# Designing a minibinder against a GAF domain-containing protein

The surface this binder covers combines a short, largely nonpolar helix with neighboring loops and strands. It belongs to a GAF domain-containing protein from Thermoactinomycetaceae. All structures and binding effects here are predictions; none of these binders has been made or tested.

Target sequence: MHKAELLDELRSRIGVASDRCTGNIEELYGFVCDSLYEEMPCYQSVSIYQLSKTHFIRQVHAGNETLPANIPFGEGLFSIAAVRGSMVHEYIRQQSQVFVPFYFGHHLIGQLVVVSKLQQMIDEEEVSLFCELASLFETKVNEFGAPHG

Starting binder, 94 residues: RKRRRIRLLVSVEDGVLYFFALDGDRAVLFTKTPDGVRVRRVNLDGEEEEEEEEELSEVELQILEEVVELVEEEEVEENGQTVYEIEVEDEEEQ

The predicted pose of the binder on its target:
Amino acid sequence: MHKAELLDELRSRIGVASDRCTGNIEELYGFVCDSLYEEMPCYQSVSIYQLSKTHFIRQVHAGNETLPANIPFGEGLFSIAAVRGSMVHEYIRQQSQVFVPFYFGHHLIGQLVVVSKLQQMIDEEEVSLFCELASLFETKVNEFGAPHG
Amino acid sequence: RKRRRIRLLVSVEDGVLYFFALDGDRAVLFTKTPDGVRVRRVNLDGEEEEEEEEELSEVELQILEEVVELVEEEEVEENGQTVYEIEVEDEEEQ
């Protein structure tokens, strides 16, 4: 299967899971991390972190641990991406690392973090999908917080 | 004279104000206690510079003043962290 077709299948599967998600965003986070890790052969880990007080804390994880579960505030690409408000993609220690923050208003909800296997590159089509997923998370969080119509 | 926007992530723990500012290719972590302000300056490519008790630049002073106002005017909770955007002015040419 070509990558573009695989990414489209992921979009469709995740869209269905999102439509079925009615109140527990962590279930959607889990499904997304599992789906990305299981379907894409080049990822070593897929995680979602949340900033709590003075640490980014790994809330959901699929794959093999490559980054610590707790990251101090102000350290590394976690803080840079969160402040910039946009995706950060770097190649560090022979691994692509992609950090995608997502927000409710000005409040940081979390950060999707994808780390490739050694000597693997994450390309722009994959990064585009991650940004779409972050936007989906923002939408779902807003729906769960919306007043009853 | 030139104005630009700087984004900040602000968090508070035990009376200590932490804020992380991104200004171009440089990142600055401020730690403010009642006793003073410390800064840690980092290039985005990973080089870390000396920080404590260093003299603040004019831009860094503007950042500090703006954050202090944000804290005074808004509730900065220890639960949940917020991104702010502030304006600063480059020195001279003004």

On the target, the helix presents S79, I80, V83 and R84. Loops supply K53, T54, F73, G74, E75 and H106, and strands supply L51, E90 and L108. The binder meets them mainly with its own strands. Each round mutates the reference, meaning the best design so far, and is compared with it. Mutations always refer to the binder.

## Round 1: L9D/Y18Q/F19M

Binder L9 packs against target L51, F73 and V83, and Y18 against target T54 and F73. Binder F19 only grazes F73.

The variant ranks far worse, with no reliable model of the complex. Placing a charged aspartate among nonpolar groups is a plausible cause, though the three mutations cannot be separated.

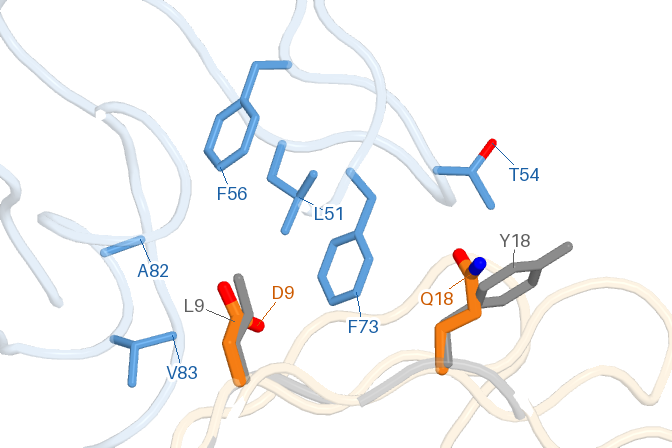
L9D and Y18Q, overlaid on the reference pose near target L51, F73 and V83, with old side chains gray, new ones orange and target residues blue. The close-ups each come from a single predicted structure, whose polar contacts are dashed; some don't hold up in repeat predictions, and the text doesn't count them.

## Round 2: E13I/L22R/T82V

Binder E13 hydrogen-bonds to target T54, L22 lies against target V83 and R84, and T82 touches target H106.

Predicted binding is far weaker, and the binder's placement becomes uncertain. Isoleucine cannot make the side-chain hydrogen bond, and the new arginine may be repelled by target R84. Either could contribute.

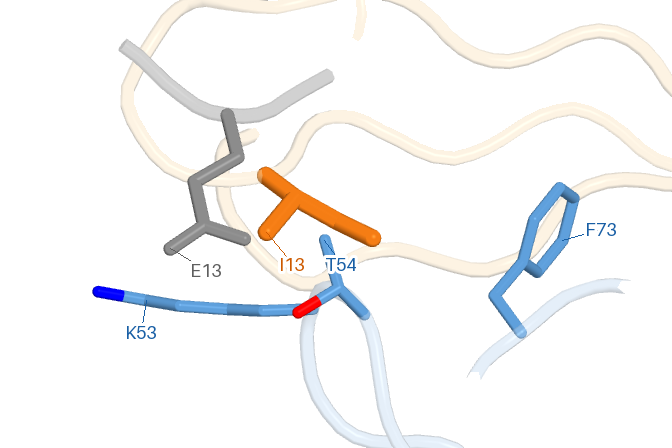
E13I, overlaid on the reference pose beside target K53, T54 and F73.

## Round 3: Y18R

Binder Y18 rests on target T54 and F73.

The ranking is essentially unchanged, so the starting design remains the reference. Arginine touches the same residues, and binder S11 gains contact with F73. The long arginine stem can apparently substitute for the ring.

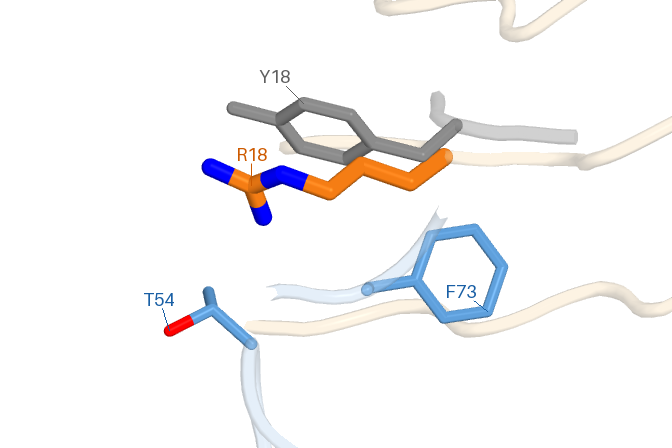
Y18R with target T54 and F73.

## Round 4: V42Y/Q81N

Binder V42 has no consistent target contact. Binder Q81 touches target L51 and K53, hydrogen-bonds to the K53 backbone, and pairs backbone to backbone with target L108.

This pair ranks far better and becomes the reference. Y42 reaches target G74, while N81 hydrogen-bonds to the L51 backbone and keeps the L108 pairing. Binder L44 loses its packing on target I80, and binder D45 now sits near the like-charged target E90. Glycine leaves room for a ring to lie close, and the shorter amide may fit better, but neither mutation is tested alone.

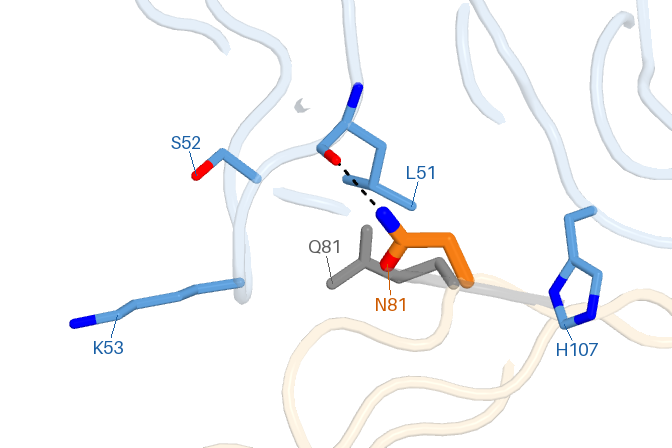
Q81N with target L51, S52, K53 and H107.

## Round 5: R7Y/F20L

Binder R7 hydrogen-bonds to the backbone of target V83. Binder F20 spans target F73, G74, S79, I80 and V83.

The result is far weaker predicted binding, with no dependable pose. Leucine probably covers less of this broad patch, and tyrosine may not reproduce arginine's bond to the helix.

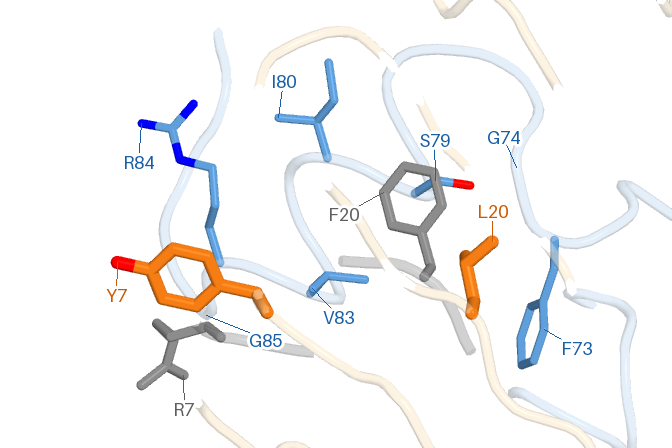
F20L and R7Y near target F73, I80, V83 and R84.

## Round 6: L8P/N81Y

Binder L8 brushes target V83, while N81 makes backbone-directed hydrogen bonds to target L51 and L108.

The design ranks far worse and cannot be placed with confidence. Proline lacks the backbone NH used in strand pairing, so it may disturb the binder's sheet. Tyrosine may also be too bulky at position 81.

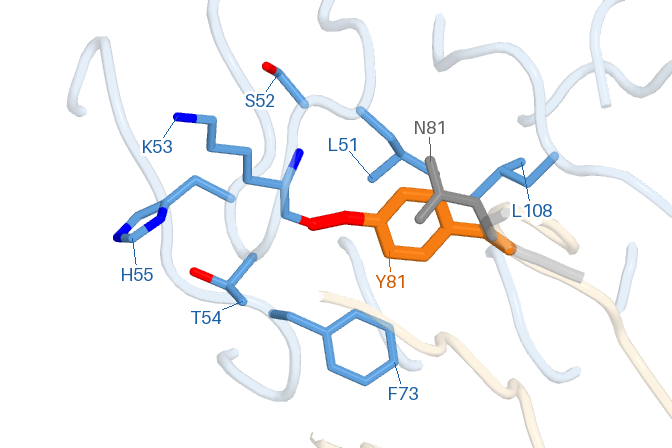
N81Y near target L51, K53, F73 and L108.

## Round 7: L8I/L22V/R40Y

Binder L8 is marginal to the interface, L22 packs against target V83 and R84, and R40 forms a salt bridge with target E75.

Predicted binding weakens greatly. I8 remains marginal, V22 reaches only target V83, and Y40 finds no lasting partner. Binder R7 gains packing against the helix. The shorter reach at 22 and the lost salt bridge are both plausible causes.

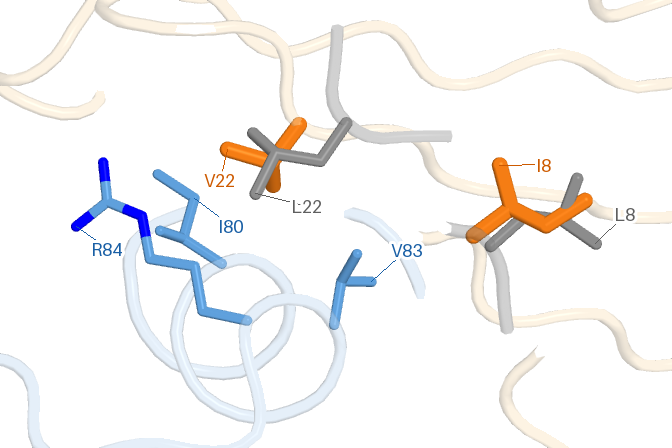
L22V and L8I with target I80, V83 and R84.

## Round 8: L9I/L29Y/N81L

Binder L9 contacts target L51, F73 and V83, and L29 contacts F73. Binder N81 hydrogen-bonds to the target L51 and L108 backbones.

Together, these mutations rank far worse. I9 shifts from L51 toward target A82 and L108, Y29 bonds to the F73 backbone, and L81 adds nonpolar packing. However, the bond to L51 disappears, as do binder S11's bond to target K53 and binder Y18's packing on F73. The new contacts apparently do not repay these losses.

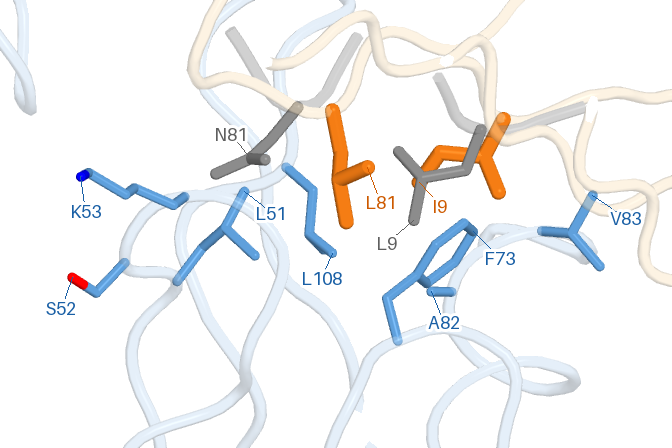
N81L and L9I near target L51, F73, V83 and L108.

## Round 9: E13N/F20Y/L44V

Binder E13 touches target K53 and hydrogen-bonds to T54, F20 covers the patch between target F73 and V83, and L44 skims the helix.

Predicted binding stays about level, and the reference stands. N13 bonds to the K53 backbone as binder S11 lets go of it. Y20 keeps its packing except on target I80, and V44 remains peripheral. Retaining a ring at 20 may preserve the fit.

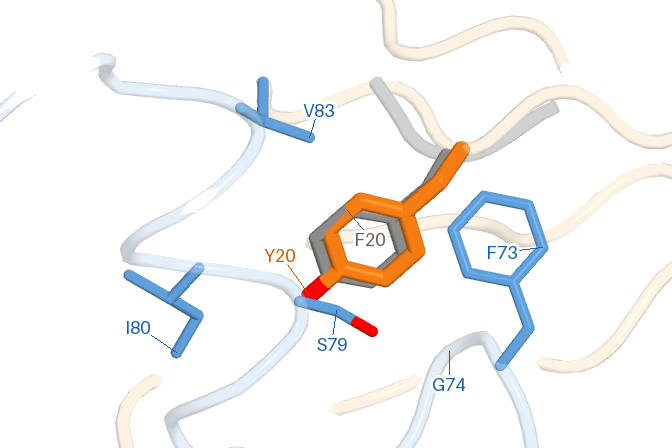
F20Y with target F73, G74, S79, I80 and V83.

## Round 10: F19Y

Binder F19 makes only glancing contact with target F73.

The variant ranks about the same and is not kept. Tyrosine is equally peripheral, so its hydroxyl probably has little to act on.

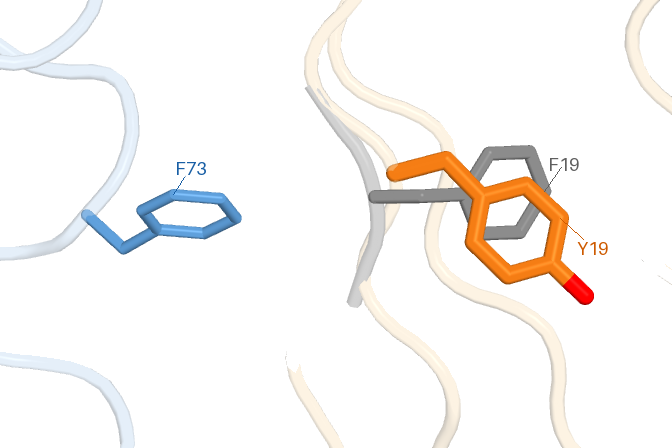
F19Y beside target F73.

## Round 11: L22S

Binder L22 sits against target V83 and R84.

This one mutation makes predicted binding far weaker. Serine touches V83 but not R84, and extra packing by binder R7 and L9 does not compensate. Like valine in round 7, it falls short of R84, suggesting that the site needs leucine's nonpolar reach.

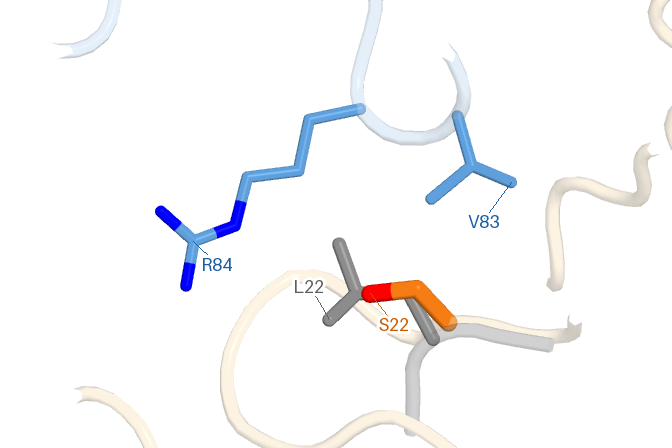
L22S with target V83 and R84.

## Round 12: S11L

Binder S11 hydrogen-bonds to the backbone of target K53.

With leucine the design ranks better and becomes the reference. L11 gives up that bond and packs against target F73. Binder Y42 gains contact with target E75, binder E13 loses its bond to target T54, and binder N81 rearranges its bonds, leaving target L51 for H107 and L108. Covering the F73 ring is probably worth more than an exposed hydrogen bond that competes with water.

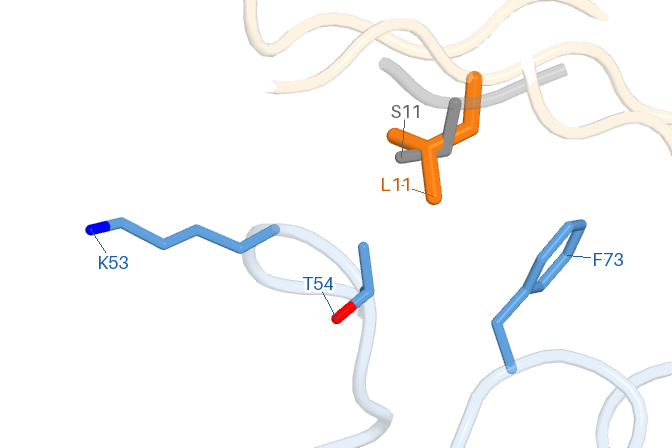
S11L with target K53, T54 and F73.

## Round 13: L8V/L11P/L44E

Binder L11 packs against target F73, while L8 and L44 lightly touch the target helix.

Predicted binding is weaker. V8 and E44 stay peripheral, and P11 contacts target L51 and F73. Binder L9 gains packing, but N81 loses its bonds to target H107 and L108, and E13 leaves target K53. Proline may distort the strand, although the added charge at 44 could also matter.

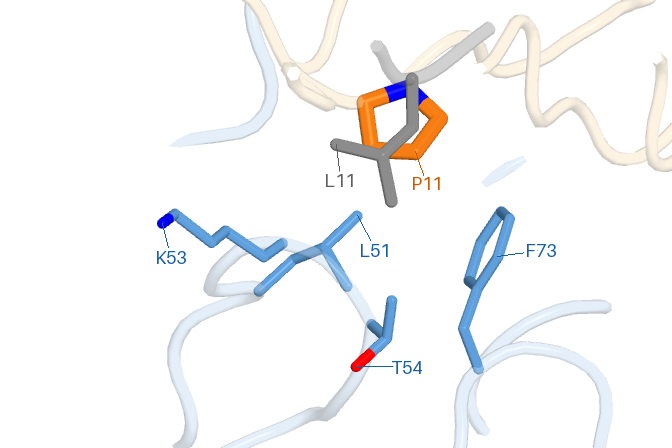
L11P with target L51, K53, T54 and F73.

## Round 14: L9H/L44I

In this reference, binder L9 packs only against target F73, and L44 grazes target L77, I80 and R84.

The ranking hardly moves, and neither mutation is kept. H9 touches target F73, V83 and L108, while I44 stays at the margin. Histidine can be neutral and pack as a ring, which may explain why it is tolerated here whereas the aspartate-containing variant loses its pose.

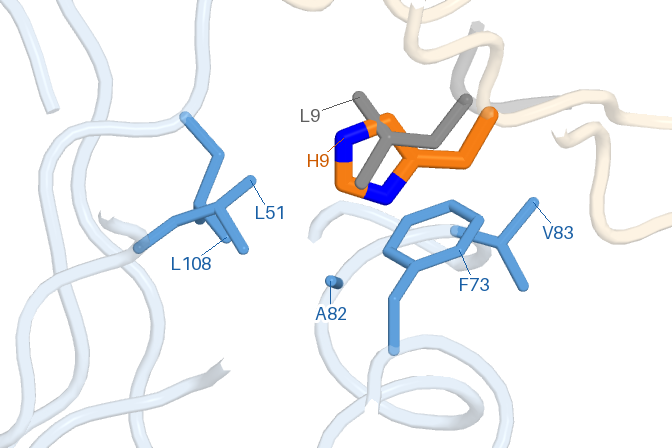
L9H near target F73, V83 and L108.

## Round 15: L29I/D45A/E77R

Binder L29 contacts target F73, D45 lies near target E90, and E77 just brushes target G149.

The variant ranks far worse. I29 touches target G74 instead of F73, neither A45 nor R77 holds a contact, and binder G46 loses its backbone bond with target G76. These losses seem to outweigh any relief of charge repulsion.

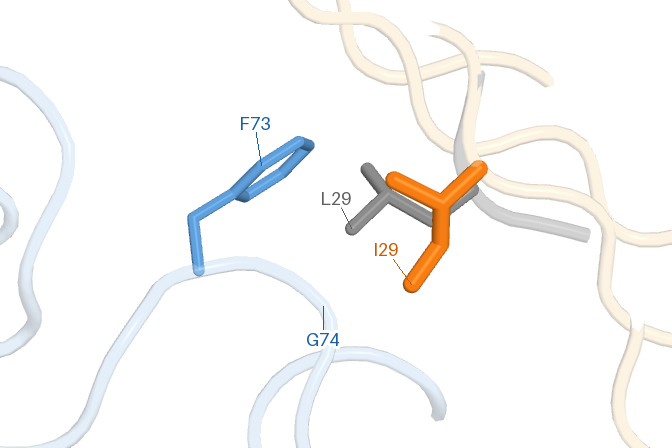
L29I with target F73 and G74.

## Round 16: L8V/Y18R/D45L

Binder L8 grazes target V83, Y18 packs against target T54 and F73, and D45 is close to the acidic target E90.

Predicted binding is stronger, and all three mutations enter the reference. V8 and R18 keep their predecessors' contacts, while L45 packs against E90. Binder L9 adds target A82 and V83, and binder L29 adds G74. Replacing repulsion with packing is a plausible explanation, since Y18R was neutral earlier, but D45L is not isolated.

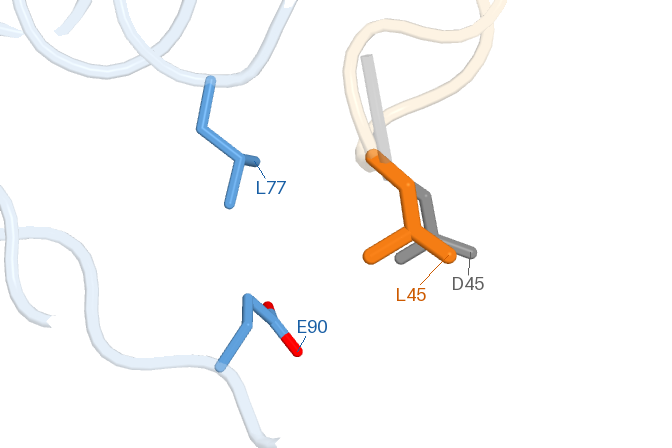
D45L with target L77 and E90.

## Round 17: V83I/E91V/E93S

The binder's own V83 packs against target Y103 and pairs with the backbone of target H106. Binder E91 and E93 have no regular partners.

There is no appreciable change in rank, so the reference stands. I83 keeps the same contacts, and the two loop positions remain unengaged. Backbone pairing probably accommodates either branched side chain.

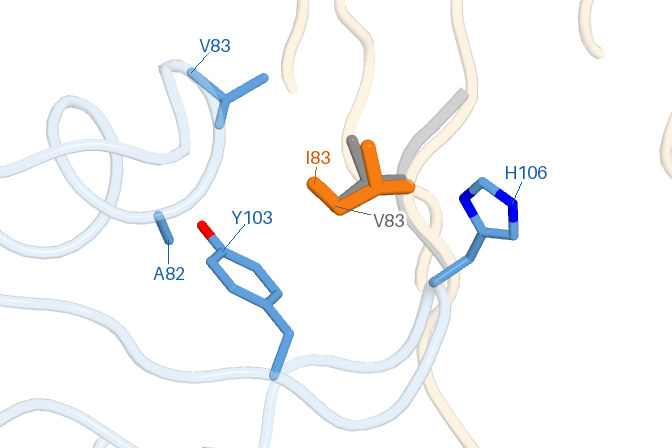
Binder V83I with target A82, V83, Y103 and H106.

## The final design

The best design comes from round 16 and carries L8V/S11L/Y18R/V42Y/D45L/Q81N. It ranks far better than the start, and its interface is predicted with confidence.

Final binder: RKRRRIRVLVLVEDGVLRFFALDGDRAVLFTKTPDGVRVRRYNLLGEEEEEEEEELSEVELQILEEVVELVEEEEVEENGNTVYEIEVEDEEEQ

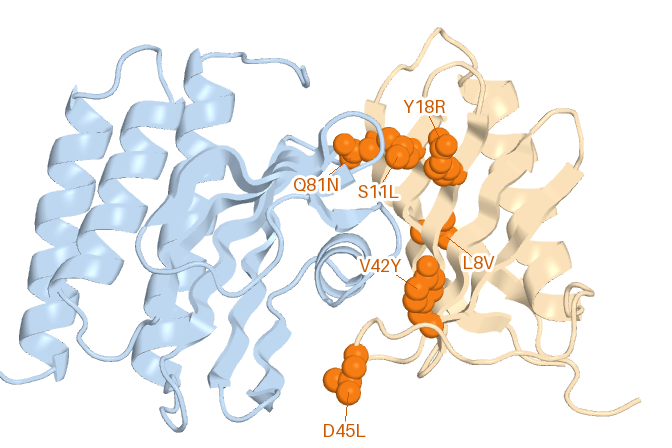
The final complex, with the target pale blue, the binder pale orange and side chains that differ from the start as orange spheres.

## What this target wants

The predictions favor nonpolar cover over target F73 and the helix around target V83. On the binder, that means leucine at 9, 11, 22 and 29 and an aromatic ring at 20. Single mutations give the clearest support for L11 and L22. Position 18 accepts tyrosine or arginine, and position 9 appears to tolerate histidine.

Around this core, the favored binder keeps R7 bonded to the helix backbone, R40 paired with target E75, and G46 bonded to target G76. Binder N81 and V83 hydrogen-bond along target H106 to L108. Y42 over target G74 and L45 beside target E90 also belong to improved designs, although their evidence, like that for N81, comes from combined mutations.

The predictions argue most directly against a small polar residue at binder position 22. With less certainty, they discourage proline in the first strand, acid at 9 or 45, a shorter side chain or positive charge at 22, leucine at 20, and large hydrophobic residues at 81.